Nanobody substitutions against a DUF6968 domain-containing protein

The target is a DUF6968 domain-containing protein from Pseudomonadota: MAVGQLNQNWIAQRTLLAMDADGREFALTFGVGAPYETGTGECACAVLLDGLERAPHVLFGVDTWQALQLGVQFAIHMLQGFVAQGGQLLWPQEREPMAISELIPAMLPPLAR

The starting binder is a nanobody, numbered sequentially along its chain: EVQLVESGGGLVQTGGSLRLSCTASGSISNFNSIGWYRQVPGTQYELVAGIYFGDNIHYEDSVKGRFTISRDNAKNTLYLQMNSLKPEDTGMYYCAGQTFTQPPRSWGQGTQVTVSS

Co-folded model of the target and the binder:
């Protein structure tokens, strides 16, 4: 079966240890590629979820900024779904539980106007 | 597994108007992108107009000012109002969209638009 022909140059990624609800452990790598303009007039960002999905996904946005934001949000969304279904994410070396909130900083307060 | 069904295509004279509809089997508000694409057989499809996250709208340059995309969330329907139609607008028009729960884009079966000179 032919594998998808997405751009495979990931610009950011992280590997965690994952444990599913049945106790199976596996390496989970998530990341994003550089957002790009498609040949159809849209903007896109490839998302890696090795361990949860068989192949990368592509998220679409109105520009490359939004495509990247949606790509990152989709990766976080998929990790949240894994945890909600009884999965656990661990730091690989320490095997300490990792909360999803450790993956994305909280919104900073507004600056003075 | 959201299904998209297009309607409203047909034969129209140059200068005429058509309104395409795309009805979703699920909530259309869940799409982070949804839009209209067109293709002449044997060619690559192209985006005509799309609604992206945050109600950001993009139009292909050749349809700006003539086409208007909109949606009605209560009816789970996406629309394309096509005015001042030209023969080069002829093609198969598809509704397609993406949600976080189904990242591979879901496509309708298409509706034919034919603009006679």

All structures and outcomes described here are computed predictions, not measurements.

In the binder's CDR2 loop, Phe53 rests on target Leu70 and hydrogen-bonds through its backbone to target Gln66. Where does F53D stand relative to the starting design, our initial template? Far behind in predicted binding. No reliable bound structure emerges, probably because a charged carboxylate is a poor partner for the hydrophobic leucine.

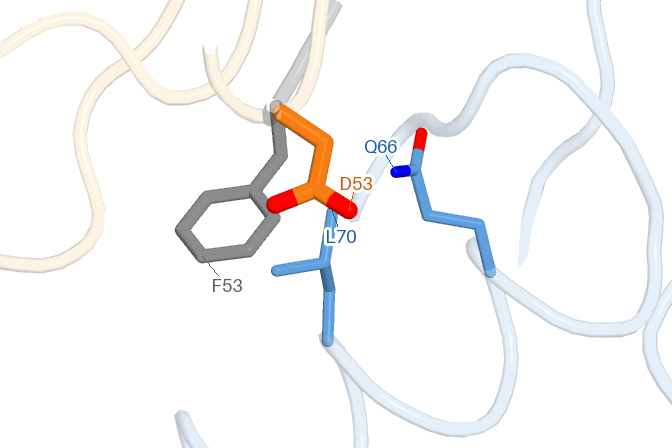
F53D is overlaid on the template's pose, with the old side chain gray, the new one orange, and target Gln66 and Leu70 blue. In every panel, a dashed line is a polar contact in that particular model; the description keeps to bonds found in a majority of the models.

Binder Tyr52 touches target Glu42, Gly61 and Val62. In CDR3, Phe100 lies against target Leu59, Leu70, Gln73, Phe74 and His77, Pro103 against target His57 and Phe74, and Arg105 against target Glu42 and Phe60. Would a variant with Y52V, F100I, P103Y and R105F bind better or worse than the template? Far worse, the prediction says. It cannot be placed with confidence, and no single substitution can be blamed.

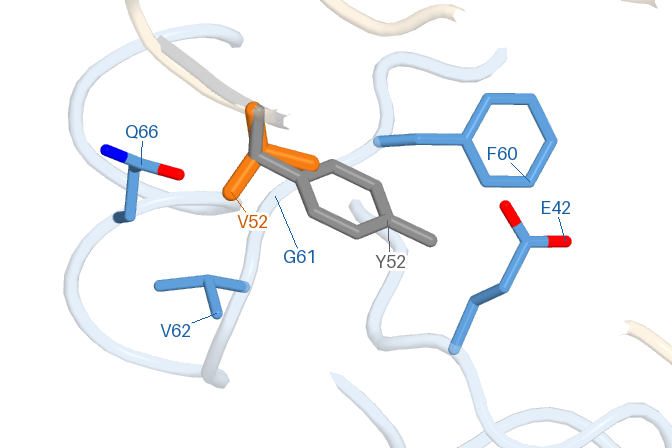
Y52V is overlaid on the template's pose near target Glu42, Gly61 and Val62.

Binder Gln98 hydrogen-bonds to the backbone of target Val58 and Phe60, while binder Arg105 forms a salt bridge with target Glu42. Does Q98I with R105N favour or disfavour binding? The pair strongly disfavours predicted binding, leaving the pose uncertain. Isoleucine has no side-chain hydrogen bonds to offer and asparagine has no charge, so either loss could matter.

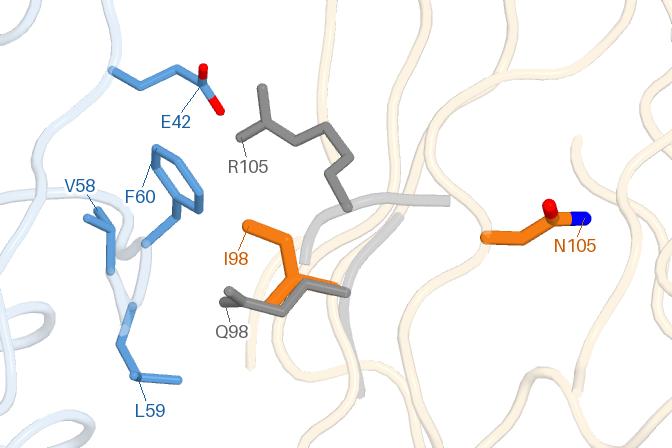
Q98I and R105N are superimposed on the template beside target Glu42, Val58, Leu59 and Phe60.

R105Y alone replaces the binder arginine that pairs with target Glu42 and leans on target Phe60. Would this variant bind less well than the template? Yes, it is expected to bind much less well, and it finds no convincing position. Tyrosine could pack against a ring but cannot form a salt bridge, which suggests that the charge matters.

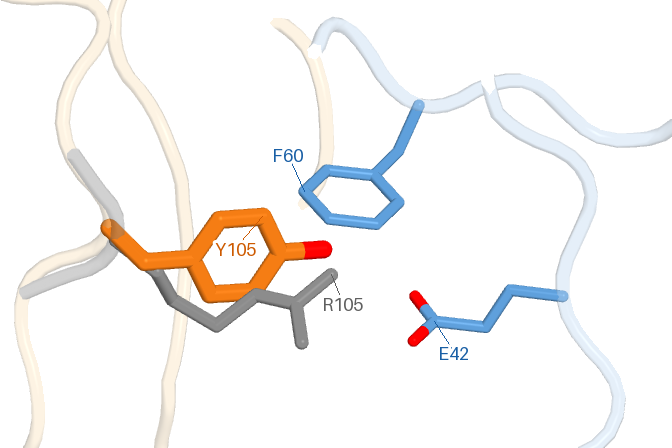
R105Y is overlaid on the template's pose beside target Glu42 and Phe60.

Binder Tyr52 covers target Gly61 and Val62, and its neighbour Phe53 covers target Leu70. What are Y52L and F53Y together likely to do to binding? They are predicted to diminish it sharply. No dependable contacts are available to explain this. Losing the ring at position 52 is one possible cause, though this step cannot separate the substitutions.

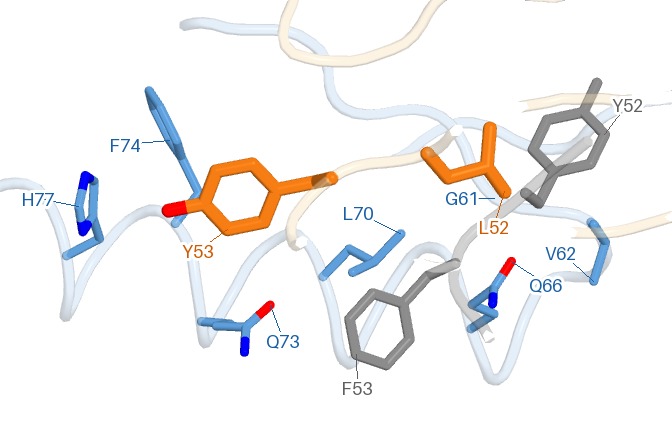
Y52L and F53Y appear with target residues including Gly61, Val62, Gln66 and Leu70.

Ser33, in the binder's CDR1, grazes target Phe60, and binder Pro104 rests on target His57. Where does a variant changing these and the same two CDR2 rings, with S33R, Y52R, F53Y and P104L, stand? Far behind the template in modelled binding, with no trustworthy pose. Two long, charged arginines may be hard to accommodate, but the other substitutions could also contribute.

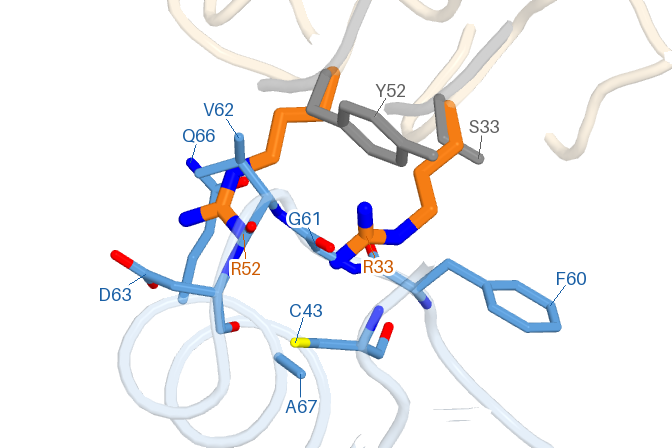
Y52R and S33R are superimposed on the template near target Phe60, Gly61, Val62 and Asp63.

Y52F removes only the hydroxyl from binder Tyr52, which hydrogen-bonds to target Glu42. Would this variant bind better or worse? Better, by prediction, and it becomes the template. Phe52 packs against target Glu42, Gly61 and Val62, and the binder's framework Leu47 gains contact with target Gly41. The ring seems to be the useful part, perhaps because Glu42 has other polar partners in binder Tyr37 and Arg105.

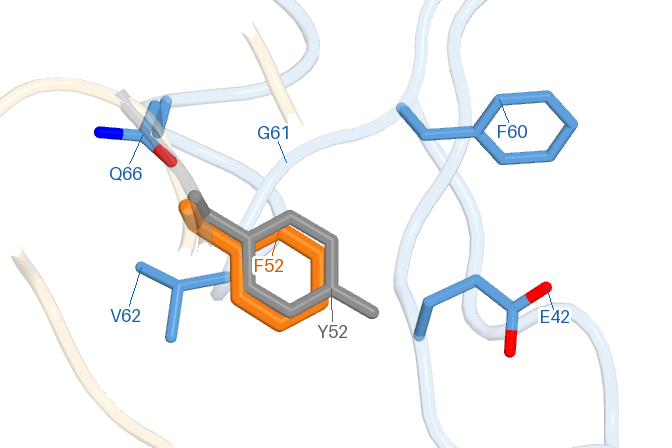
Y52F is shown among target Glu42, Phe60, Gly61, Val62 and Gln66.

Binder Asn32 brushes target Leu59, Phe60 and Leu70. This step combines N32H with the reversal F52Y, with F53L at the contact to target Leu70, and with R105Y at the salt bridge. Does the set favour or disfavour binding? It heavily disfavours computed binding and yields no settled complex. R105Y was very damaging alone and may be enough to explain this.

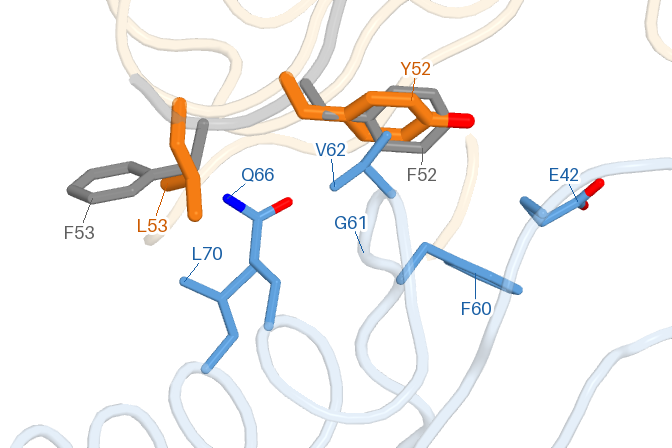
F52Y and F53L are overlaid on the template's pose near target Glu42, Val62, Gln66 and Leu70.

Binder Asn32 and Ser33 make only glancing contact around target Phe60. Would a variant with N32R and S33R bind less well than the template? Yes, far less well in the prediction, which cannot locate it reliably on the target. Lightly engaged positions may still lack room for large side chains, and adjacent positive charges could add to the cost.

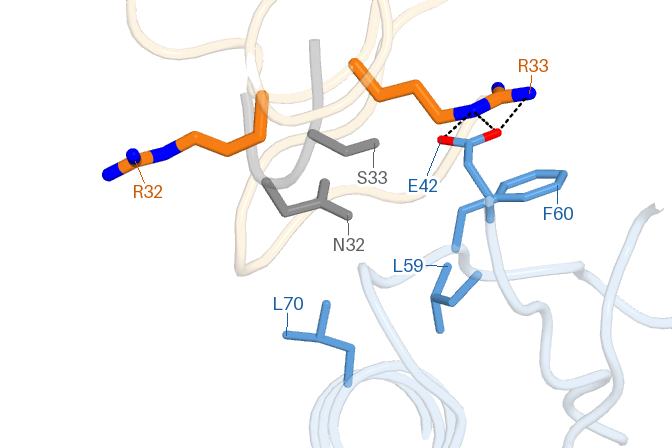
S33R and N32R appear with target Glu42, Leu59, Phe60 and Leu70.

F53S puts a small polar residue in place of the binder ring that lies on target Leu70. What is it likely to do to binding? It is expected to diminish it. Ser53 keeps the backbone hydrogen bond to target Gln66 but loses the leucine contact, suggesting that hydrophobic packing here contributes in its own right.

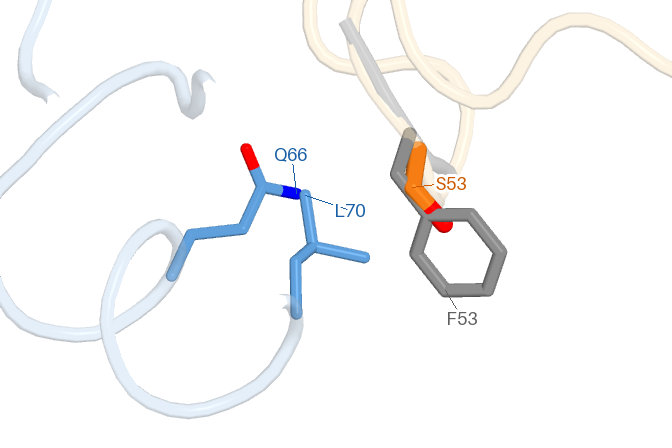
F53S is shown beside target Gln66 and Leu70.

Binder Ser33 only just reaches target Phe60, while Asn56 in CDR2 sits against target Val62. Where does the variant with S33N and N56I stand relative to the template? Ahead in predicted binding, so both substitutions are carried forward. Asn33 adds a hydrogen bond to the backbone of Phe60, and Ile56 meets Val62 with a nonpolar side chain. Either could account for the gain, since neither is tested alone.

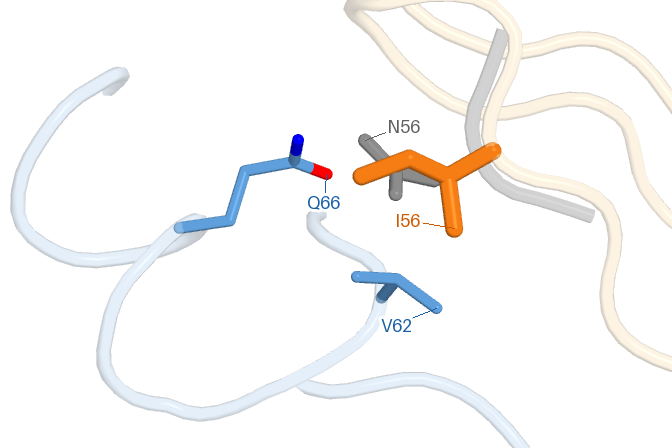
N56I is shown beside target Val62 and Gln66.

Binder Ile56 touches target Val62, Gln98 bonds to the target strand, Phe100 spans that strand and a helix, and Pro104 now skims target His57. Would a variant with I56V, Q98E, F100G and P104H bind better or worse? Much worse, as modelled. Val56 keeps its contact, but Glu98 loses the backbone hydrogen bonds and only packs against target Phe60. Gly100 scarcely reaches target Phe74, and His104 has no consistent partner. The losses at 98 and 100 are the likeliest causes.

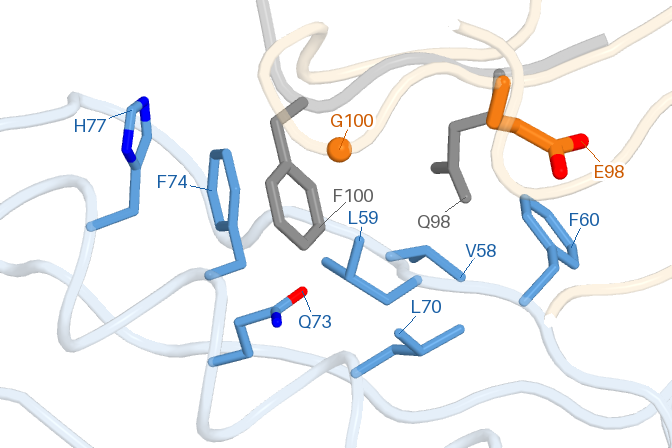
F100G and Q98E appear with target residues including Val58, Phe60, Leu70 and Phe74.

F53Y, now alone, adds a hydroxyl to the binder ring on target Leu70. Does it favour or disfavour binding? It is predicted to do neither, and the template is unchanged. Tyr53 preserves both the packing and the backbone bond to target Gln66. This tolerance points toward Y52L as the trouble in the earlier pairing, although the template has changed since then.

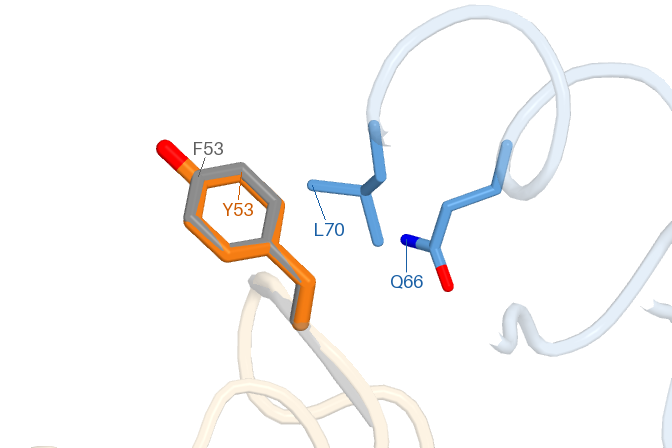
F53Y is shown beside target Gln66 and Leu70.

Binder Phe52 lies against target Glu42, Gly61 and Val62, sharing the valine with binder Ile56. Would swapping their side chains, through F52I and I56F, make the nanobody bind less well? Yes, predicted binding falls steeply, and no credible pose remains. The overall composition is identical, so the placement of each shape appears to matter beyond hydrophobicity alone.

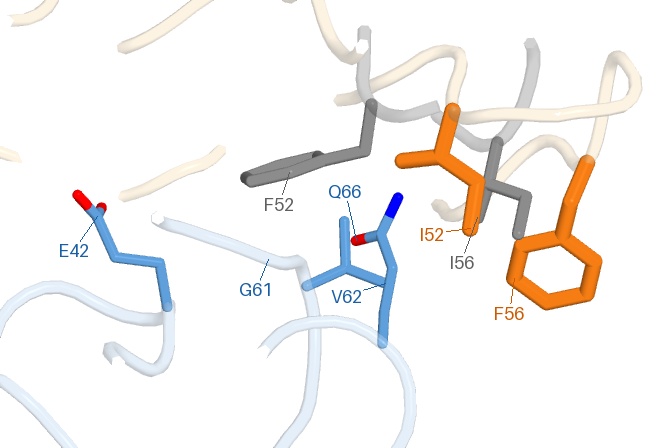
F52I and I56F appear with target Glu42, Gly61, Val62 and Gln66.

On the binder, Asn32 brushes target Leu59, Phe53 covers target Leu70, Asp55 has no lasting contact, and His58 grazes target Gly41 and Val62. What are N32L, F53Y, D55G and H58K likely to do to binding? They are predicted to enhance it, and all four enter the template. Lys58 hydrogen-bonds to the backbone of Gly41 and packs against Val62, while contacts at the other three positions stay as they were. That makes H58K a plausible source of the gain, though it is not isolated.

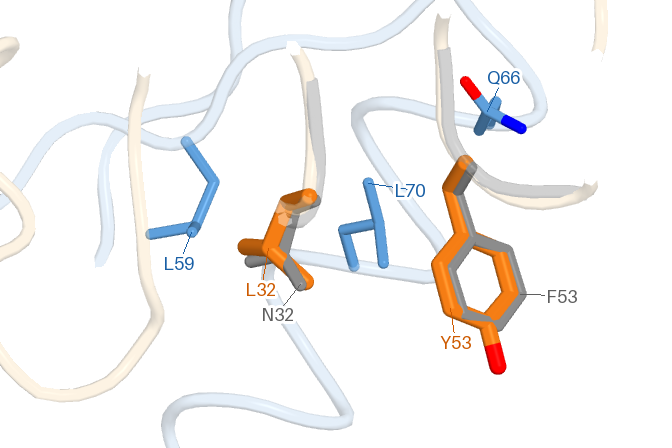
F53Y and N32L appear with target Leu59, Gln66 and Leu70.

Q98F replaces the binder glutamine that bonds to the backbone of target Val58 and Phe60 and lies along target Leu59 and Phe60. Where does this variant stand? Behind the template in computed binding. Phe98 retains the packing but loses the hydrogen bonds, so this stretch of strand seems to need a polar partner despite its hydrophobic side chains.

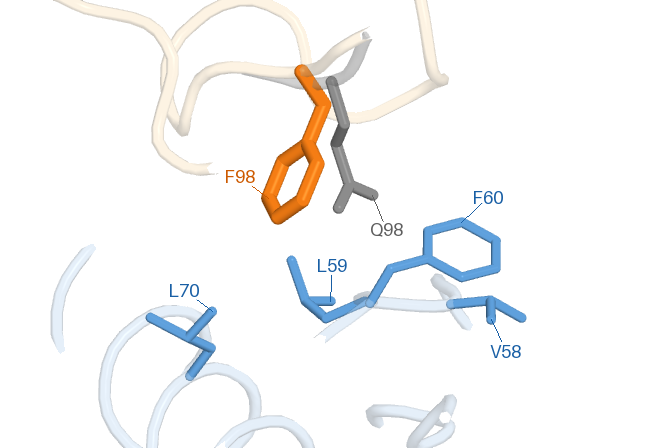
Q98F is shown with target Val58, Leu59, Phe60 and Leu70.

Neither Asn30 in the binder's CDR1 nor Thr99 in its CDR3 touches the target consistently. Would a variant with N30S and T99S bind better or worse? Neither: predicted binding is about the same, and the template is kept. The serines also make no stable contact, which fits the lack of effect.

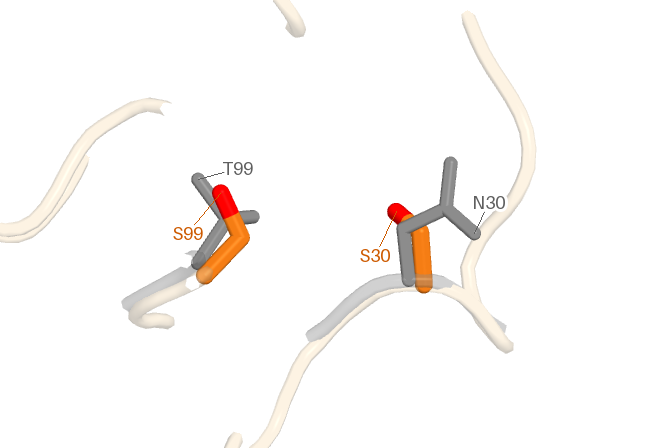
N30S and T99S are shown with no target residue near enough to draw.

Binder Leu32 skims target Leu59, Tyr53 rests on target Leu70, Ile56 meets target Val62, and Arg105 pairs with target Glu42. Do L32V, Y53K, I56D and R105F together favour or disfavour binding? They strongly disfavour it in the prediction, and the bound arrangement is unresolved. Placing charges at two hydrophobic contacts while removing the salt bridge is a likely explanation, though the shares are unknown.

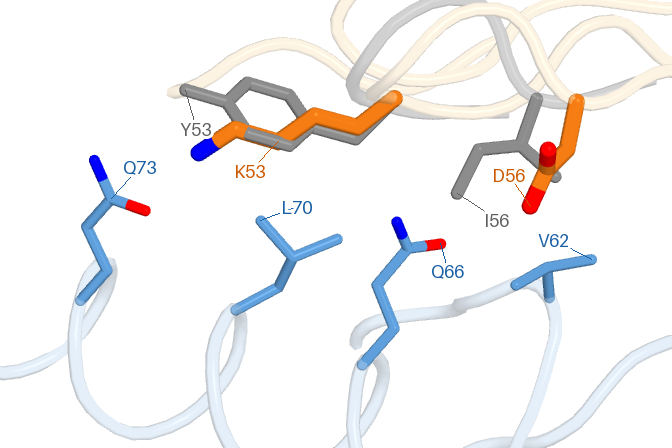
Y53K and I56D appear with target Val62, Gln66, Leu70 and Gln73.

The best design overall carries N32L, S33N, Y52F, F53Y, D55G, N56I and H58K, and is predicted to bind far better than the start, with a confidently modelled interface: EVQLVESGGGLVQTGGSLRLSCTASGSISNFLNIGWYRQVPGTQYELVAGIFYGGIIKYEDSVKGRFTISRDNAKNTLYLQMNSLKPEDTGMYYCAGQTFTQPPRSWGQGTQVTVSS

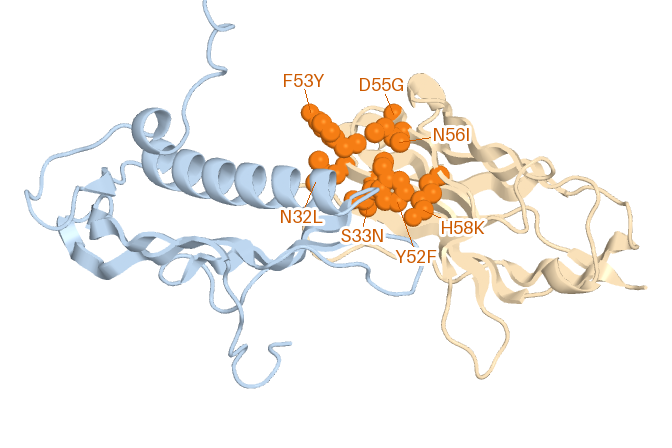
The whole final complex is shown with the target pale blue, the binder pale orange, and side chains that differ from the start as orange spheres.

The predictions favour a binder that offers polar partners to the target's Thr40 to Glu42 loop and to the backbone of its Val58 to Phe60 strand. At the loop, binder Arg105 supplies the salt bridge, Tyr37, Lys58 and the backbone of Leu47 supply hydrogen bonds, and Gln44 and Tyr45 add packing, though the framework positions are untested. At the strand, the amides of binder Gln98 and Asn33 bond to the backbone. Among these, the most direct evidence supports arginine at 105 and glutamine at 98.

Around those bonds, the predictions favour hydrophobic side chains of particular shapes: phenylalanine at binder position 52 over target Gly61 and Val62, and phenylalanine or tyrosine at 53 on target Leu70. Binder Ile56 on target Val62, and binder Phe100 and Pro103 around target Phe74, also look worth keeping, although they are varied only in combinations. The changes to avoid are removing the charge at 105, giving up the hydrogen bonds at 98, and putting a small polar or acidic residue at 53. Combined substitutions also argue, less directly, against non-aromatic residues at 52 and paired arginines at 32 and 33.